Antibody Fv variants against a phage tail fibre assembly protein

The target is a phage tail fibre assembly protein from Enterobacterales.

Target sequence (residues cited without a prefix): MNKIYFSQDPVGFYIEGVSAVPSNAIEVSADIYNEFAGVAWPDGKVLGADDSGYPTWIDAPPPSHDELIAQAEAEKQRLIDETNVWINGQQWPSKLALGRLSEDEKAQFNEWLDYLDAVSAVDTSTAPDIEWPTPPEQPAS

Starting Fv (heavy chain H: and light chain L:, each numbered sequentially): VH: QVQLQESGPGLVKPSQTLSLTCSFSGFSLSEFGAGVGWIRQPSGKGLEWLAHIWWDGDTNYNPSLKSRLTISKDTSKNQVSLKITSVTAADTAVYFCARTRFFFSKLDSWGQGTLVTVSS VL: DIQMTQSTSSLSASVGDRVTITCRASQYVSQKLNWYQQKPGKAVKLLIEWAKKLGSGVPSRFSGSGSGTDYTLTISSLQQEDFATYFCQQSYSYPYTFGQGTKLEIK

Predicted complex (target, then binder):
Amino acid sequence: MNKIYFSQDPVGFYIEGVSAVPSNAIEVSADIYNEFAGVAWPDGKVLGADDSGYPTWIDAPPPSHDELIAQAEAEKQRLIDETNVWINGQQWPSKLALGRLSEDEKAQFNEWLDYLDAVSAVDTSTAPDIEWPTPPEQPAS
Amino acid sequence: QVQLQESGPGLVKPSQTLSLTCSFSGFSLSEFGAGVGWIRQPSGKGLEWLAHIWWDGDTNYNPSLKSRLTISKDTSKNQVSLKITSVTAADTAVYFCARTRFFFSKLDSWGQGTLVTVSS
Amino acid sequence: DIQMTQSTSSLSASVGDRVTITCRASQYVSQKLNWYQQKPGKAVKLLIEWAKKLGSGVPSRFSGSGSGTDYTLTISSLQQEDFATYFCQQSYSYPYTFGQGTKLEIK
């Protein structure tokens, strides 16, 4: 039977015989371990230690500026990807290549390309103070 | 123009399965990006999103209700169905269906809603 | 789940007033924020999508603003037909949650 330890630094659970147990770690019961292991973390929380060194959920620290920039870059890429999926799902590039694109479809395709350009140009270094471009009107049907 | 209409039983007994149908016109679930969602509103309360079904057959469920919900579609009939199993009085609400579309999932056209009462 | 909070459940106002309704998300929603209008016996209407974009056929007296977690719906000059309940909704991540609603009543 492997003993289970919890350390507040480095924060985490350590299993005897599997990993090196930090000198500051305390033994915890299987019930305590199962309370935190294999479960979804509560929203806005991370694993930490209480005043006695036992595991508890603590508030996640506020994101750093670098983390806010990374989040904004991820959102920028998500908007680019979704826009390209939308454009390709309308078959506008293929229809243009085959001369099947109507005048209304050409206008919409240009609007969505302009939106794609605007999203691509967003400066994420100002995160979290970012004004994302407004997407074009989706066609009625 | 886009129109949606809900239909279903007005009264359902506890522990039974509630079955609802959304019939729509002015769009098709064969169109890329098209989707239909279900929303409910208990009397005097707010709106609760239940589920979406998409043109490609993908589904999304409210996690708090997922074990009891099944959404399905019949594209040729322009119909979407929702089933809620093991109903209780807490499932008494007005049920709405609404159109949504891929890329920014707004609910841009709603049905009038249908009242379902769960009572013995 | 992202919680959407409308701090005011009920507002009283007169025709011609400027009205502001607020909505706060419990986390960042990237302007994927919609506003809906509900009247008894009528279909729910989409008023604002993408935090700021007016829905089709919606009068220009309606406007939306905000970013990040804090959003507002503004009615610049209230009309008789604008007395209704207003809901915000985030469409950033499932489940797509609504605010509890703000009922706008005649003073």

All structures and effects on binding are a prediction model's estimates, presumably reasonable but not measured.

Round 1. L:Q31→W + L:W50→Q comes out far behind the starting design in the prediction. L:Q31 in CDR-L1 lies against W132 and hydrogen-bonds to its backbone, while L:W50 in CDR-L2 bonds to the P133 backbone and covers T134 and P135. The variant cannot be placed reliably. Either change could disturb this hold on the target's C-terminal loop, and the start remains the working design.

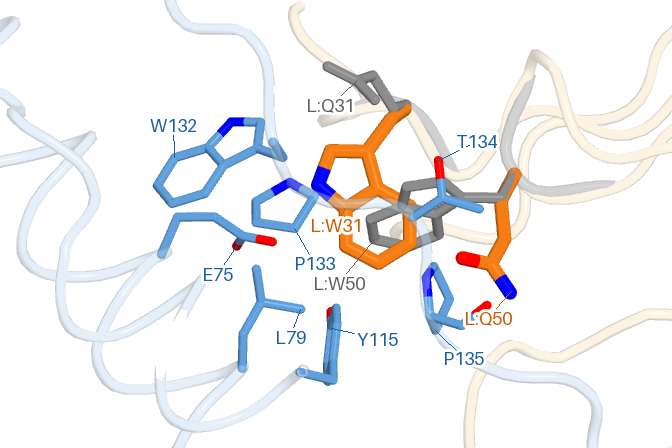
L:Q31→W + L:W50→Q laid onto the earlier pose near W132, P133, T134 and P135, with old side chains gray, new ones orange and target residues blue. These views use one predicted model apiece and draw its polar contacts as dashes; the text follows the consensus of the predictions, so the two can differ.

Round 2. With H:F32→P + L:K52→R, predicted affinity decreases, and neither change is kept. H:F32 in CDR-H1 rests on the helical residues V85, W86 and G89, and L:K52 in CDR-L2 forms a salt bridge with E131. The new contacts are uncertain. Arginine preserves the charge whereas proline removes an aromatic ring, making the heavy-chain change the likelier cause, though it is not tested alone.

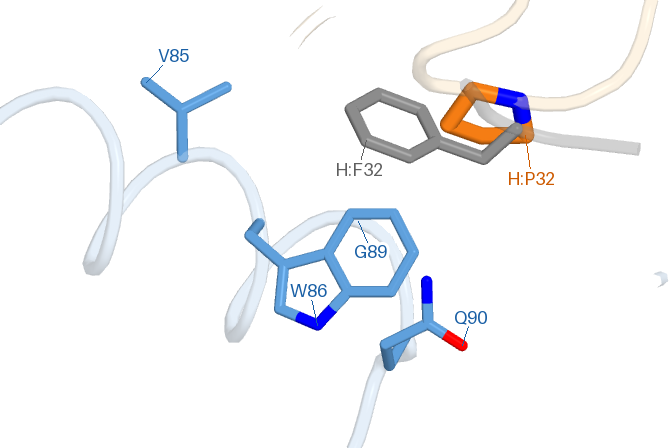
H:F32→P beside V85, W86, G89 and Q90.

Round 3. H:F103→Y + L:W50→Y is computed to be strongly unfavorable and is dropped. H:F103 in CDR-H3 sits among E82, T83, W112, Y115 and P135, where an added hydroxyl may be hard to bury. Tyrosine at L:50 lacks the indole NH that presumably bonds to the P133 backbone. No dependable pose emerges to distinguish these explanations.

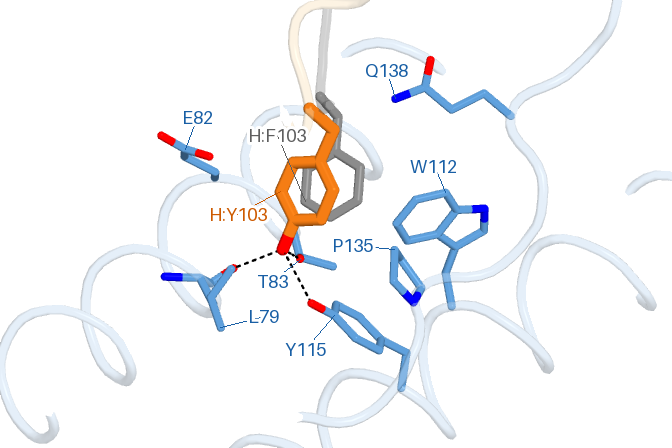
H:F103→Y among L79, E82, T83, W112, Y115 and P135.

Round 4. H:K106→Q leaves computed binding about level. Both side chains at this CDR-H3 position only graze Q138, so the charge appears to matter little here. Nearby, Q138 trades a hydrogen bond with the H:F102 backbone for one with H:R101, and H:F104 gains contact with W86 and W112. The working design is unchanged.

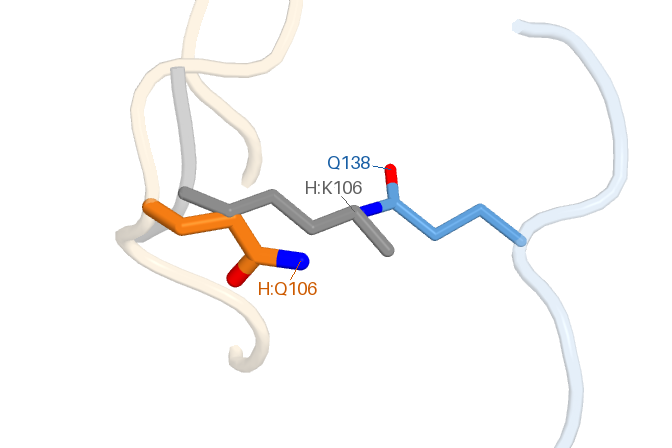
H:K106→Q next to Q138.

Round 5. Predicted affinity increases greatly with H:R101→Y + L:S30→T. In CDR-H3, H:R101 touches Q138 and bonds to the P139 backbone; the tyrosine lies against both residues and hydrogen-bonds to S141. In CDR-L1, threonine keeps the serine's bond to E75. H:F103 also gains L79 and H:F104 gains W86 and W112, although the bonds from H:F102 to Q138 and L:Y28 to W132 are lost. An aromatic ring plausibly suits the proline surface of P139. Both changes enter the working design.

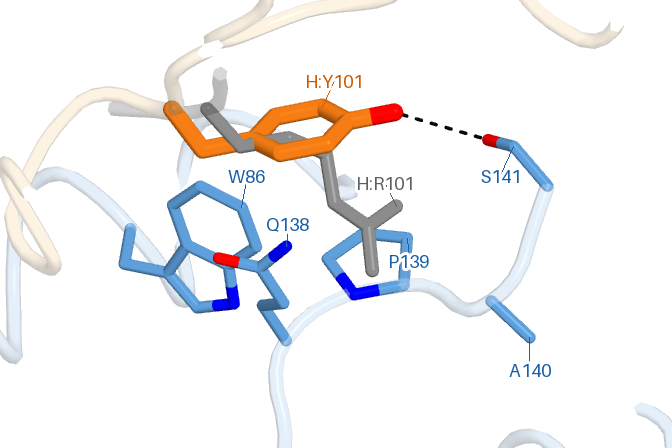
H:R101→Y with W86, Q138, P139, A140 and S141.

Round 6. H:R99→Y sends computed binding sharply down, so the arginine stays. In the working design this CDR-H3 residue only brushes Q138 through S141, and tyrosine brushes Q138 alone. The H:D108 bond to Q138 and the H:F102 contact with E82 disappear, while H:K106 and L:K53 gain hydrogen bonds. The direct contacts do not explain so large an effect; arginine may support the loop's shape or complement the target's negatively charged C-terminus.

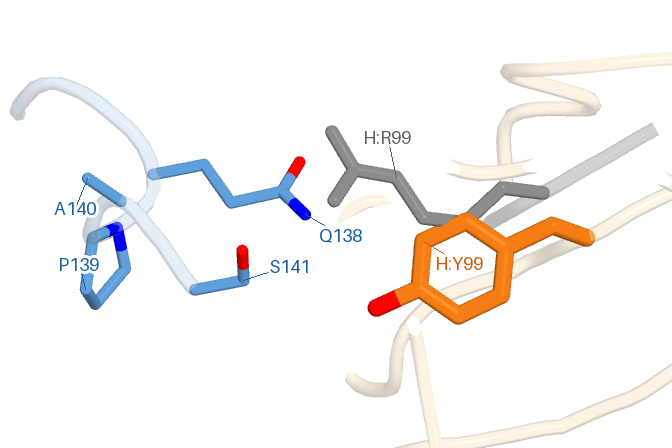
H:R99→Y near Q138, P139, A140 and S141.

Round 7. The reversion L:T30→S makes no appreciable difference to the prediction, and threonine is retained. Both residues hydrogen-bond to E75, and with serine present, L:S30 and L:Y28 also bond to W132. Because this variant differs from the start only by H:R101→Y, it attributes the predicted gain of round 5 to that tyrosine.

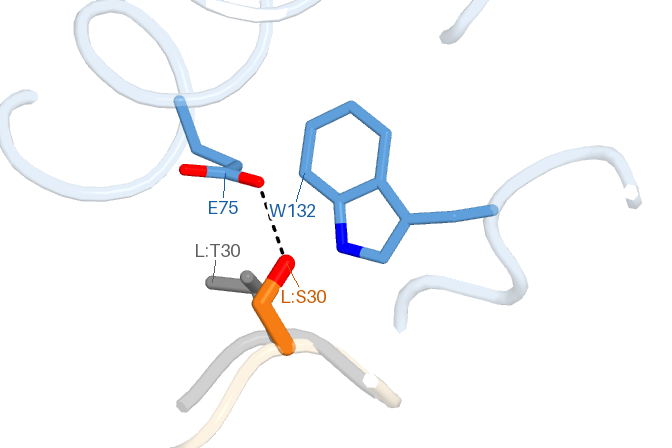
L:T30→S beside E75 and W132.

Round 8. H:D108→Y comes out behind in the prediction and is set aside. The CDR-H3 aspartate accepts a hydrogen bond from Q138, whereas tyrosine finds no consistent partner on the target. New contacts of H:Y101 with W86 and L:K53 with T134 apparently do not make up for losing a short, polar acceptor.

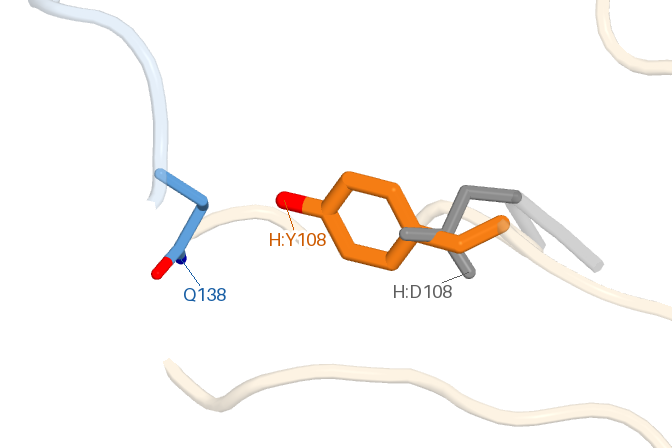
H:D108→Y next to Q138.

Round 9. For H:F103→P + H:F104→I, computed binding goes down, and both CDR-H3 phenylalanines stay. H:F103 contacts L79, E82, W112, Y115 and P135, but proline reaches only E82 and W86. H:F104 contacts W86, W112, E137 and Q138, while isoleucine meets P135 and Q138. Q138 also loses its contacts with H:Y101, H:K106 and H:D108. The smaller side chains probably fill this aromatic surface less well, although their separate effects are unknown.

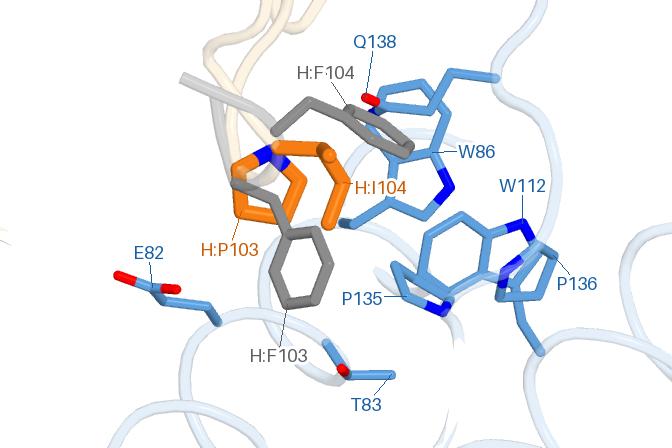
H:F103→P + H:F104→I among E82, W86, W112, P135 and Q138.

Round 10. H:G26→P + L:K32→R is computed to be favorable, and the pair joins the working design. Position H:26 in CDR-H1 hardly reaches S141 with either residue. In CDR-L1, L:K32 forms a salt bridge with E82; arginine bridges both E75 and E82 and lies against R78, despite their like charges. The broader guanidinium group offers a plausible reason for the gain, but a contribution from proline stiffening its loop cannot be excluded.

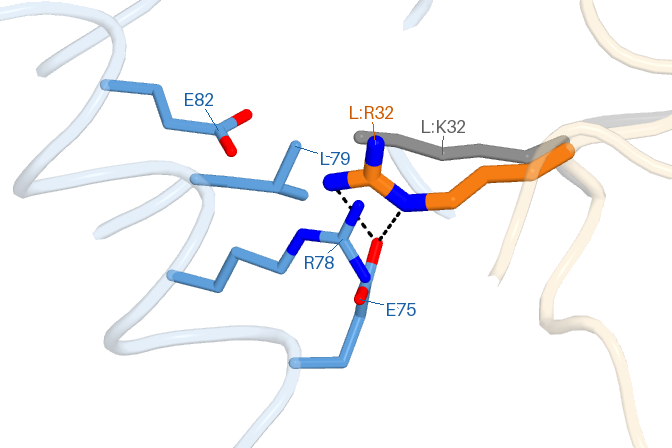
L:K32→R with E75, R78, L79 and E82.

Round 11. With H:F32→R + L:R32→Y, predicted affinity decreases steeply, and the variant is discarded. Its placement on the target is unresolved. The first change puts a charge where H:F32 covers V85, W86 and G89, and the second removes the charge that pairs with E75 and E82. Either mismatch could account for the result.

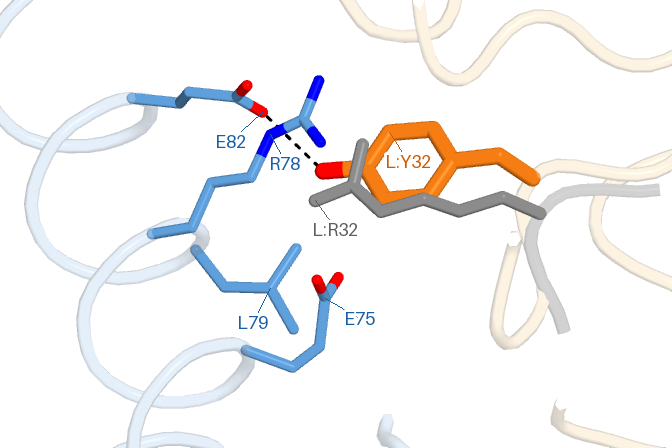
L:R32→Y with E75, R78, L79 and E82.

Round 12. H:P26→V + H:F32→D falls far behind the working design in the prediction and is not kept. Valine, like proline, is marginal to S141. Aspartate at H:32 retains G89 but loses V85 and W86. H:F104 also leaves W86, W112 and E137 for P135, while H:W55 picks up V85. Together with rounds 2 and 11, this suggests that the helical patch prefers a large nonpolar partner, although H:32 is never changed alone.

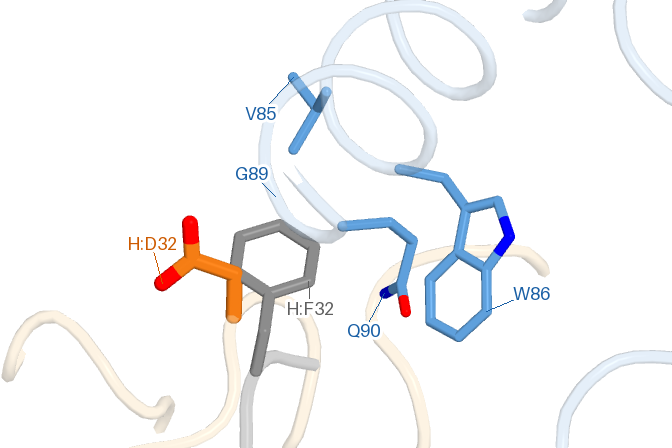
H:F32→D beside V85, W86, G89 and Q90.

Round 13. L:T30→I is computed to be roughly neutral, so threonine remains. In the current working design, L:T30 touches E75 without a hydrogen bond. Isoleucine extends this contact to Q71 and W132, but neighboring L:Q31 loses its bond to the W132 backbone. The added packing and the lost bond may offset each other.

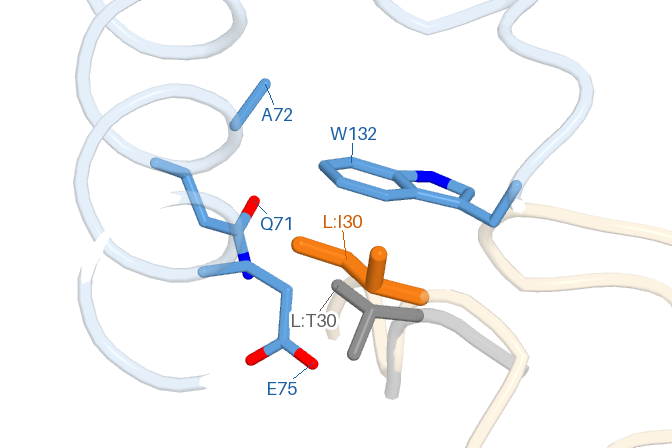
L:T30→I near Q71, A72, E75 and W132.

Round 14. Computed binding goes down markedly with H:Y101→V + L:T30→K, and neither change is carried forward. Valine keeps W86 and Q138 but no longer reaches P139. Lysine adds Q71 to the E75 contact without forming a salt bridge, and L:R32 loses its packing against R78. Loss of the tyrosine ring is a likely cause given rounds 5 and 7, though the lysine may contribute.

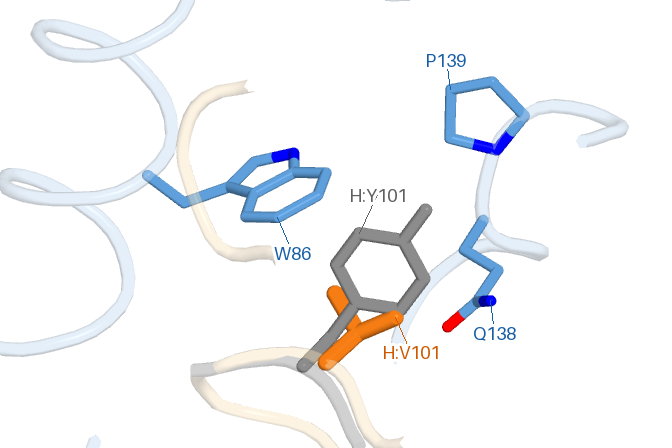
H:Y101→V with W86, Q138 and P139.

Round 15. L:T30→S, now in the presence of H:P26 and L:R32, comes out ahead in the prediction and is adopted. Serine makes the hydrogen bond to E75 that threonine lacks in this background, and L:W50 gains contact with W132. This may explain the contrast with round 7, where threonine already makes that bond.

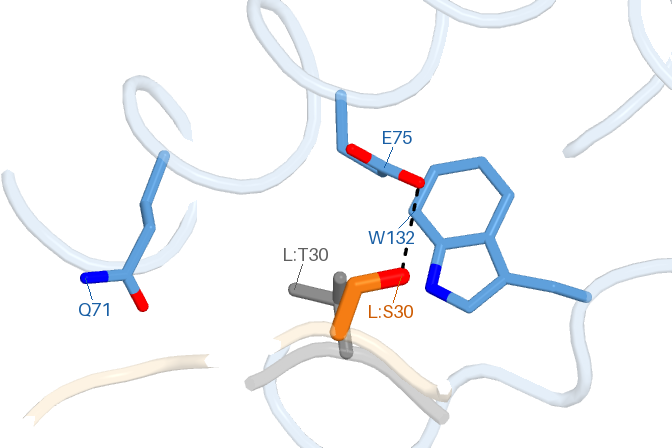
L:T30→S near Q71, E75 and W132.

Round 16. L:S30→R + L:S91→N is computed to be unfavorable, leaving the working design as it stands. Arginine touches E75 and W132 but hydrogen-bonds to Q71 instead of E75. In CDR-L3, L:S91 skims R78, and asparagine has no stable target contact. The packing of L:R32 against R78 and L:W50 against W132 is lost, despite new contacts for L:Y28 and L:Y92. As in round 14, a long cation at L:30 may unsettle L:R32, but the changes are not separated.

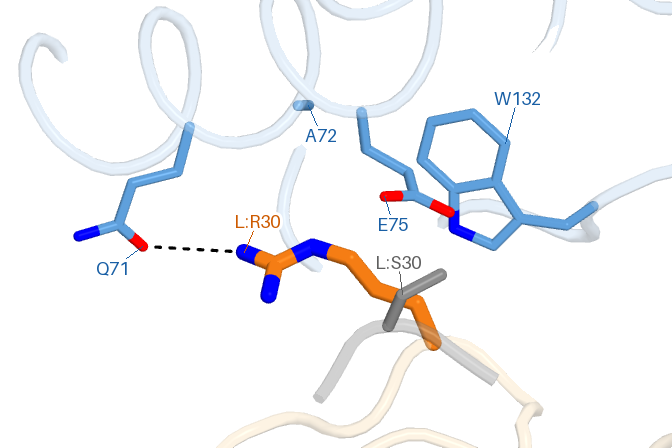
L:S30→R near Q71, A72, E75 and W132.

The best design overall is that of round 15. It differs from the start by H:G26→P + H:R101→Y + L:K32→R, comes out far ahead of it in the prediction, and has a confidently modelled interface.

Final Fv: VH: QVQLQESGPGLVKPSQTLSLTCSFSPFSLSEFGAGVGWIRQPSGKGLEWLAHIWWDGDTNYNPSLKSRLTISKDTSKNQVSLKITSVTAADTAVYFCARTYFFFSKLDSWGQGTLVTVSS VL: DIQMTQSTSSLSASVGDRVTITCRASQYVSQRLNWYQQKPGKAVKLLIEWAKKLGSGVPSRFSGSGSGTDYTLTISSLQQEDFATYFCQQSYSYPYTFGQGTKLEIK

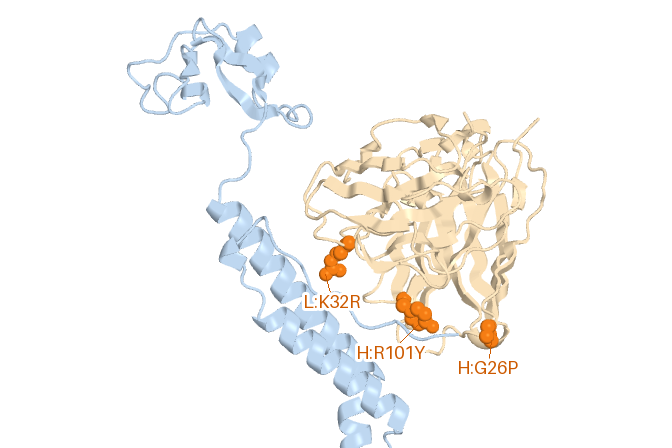
The whole final complex, with the target pale blue, the binder pale orange and side chains that differ from the start as orange spheres.

The predictions favor a binder that covers the target's helices and C-terminal loop with aromatic side chains. H:F32 lies on V85, W86 and G89, H:F102 on E82 and V85, H:F103 among L79, W112, Y115 and P135, and H:F104 against W86 and W112. Tyrosine at H:101, against W86, Q138 and P139, gives the clearest predicted gain. L:Q31 and L:W50 combine packing with hydrogen bonds to the backbone of W132 and P133.

Around this core, the favored polar residues are arginine at L:32 between E75 and E82, serine at L:30 bonding to E75, and aspartate at H:108 accepting a bond from Q138. L:K52 and L:K53 pair with E131 and E137, and arginine is preferred to tyrosine at H:99 despite little direct contact. The predictions argue against tyrosine at H:108 as well. On the less certain evidence of paired changes, they also disfavor charge or proline at H:32, smaller replacements for the CDR-H3 aromatics, a hydroxyl on H:F103, replacement of L:Q31 or L:W50, loss of the positive charge at L:32, and long cations at L:30.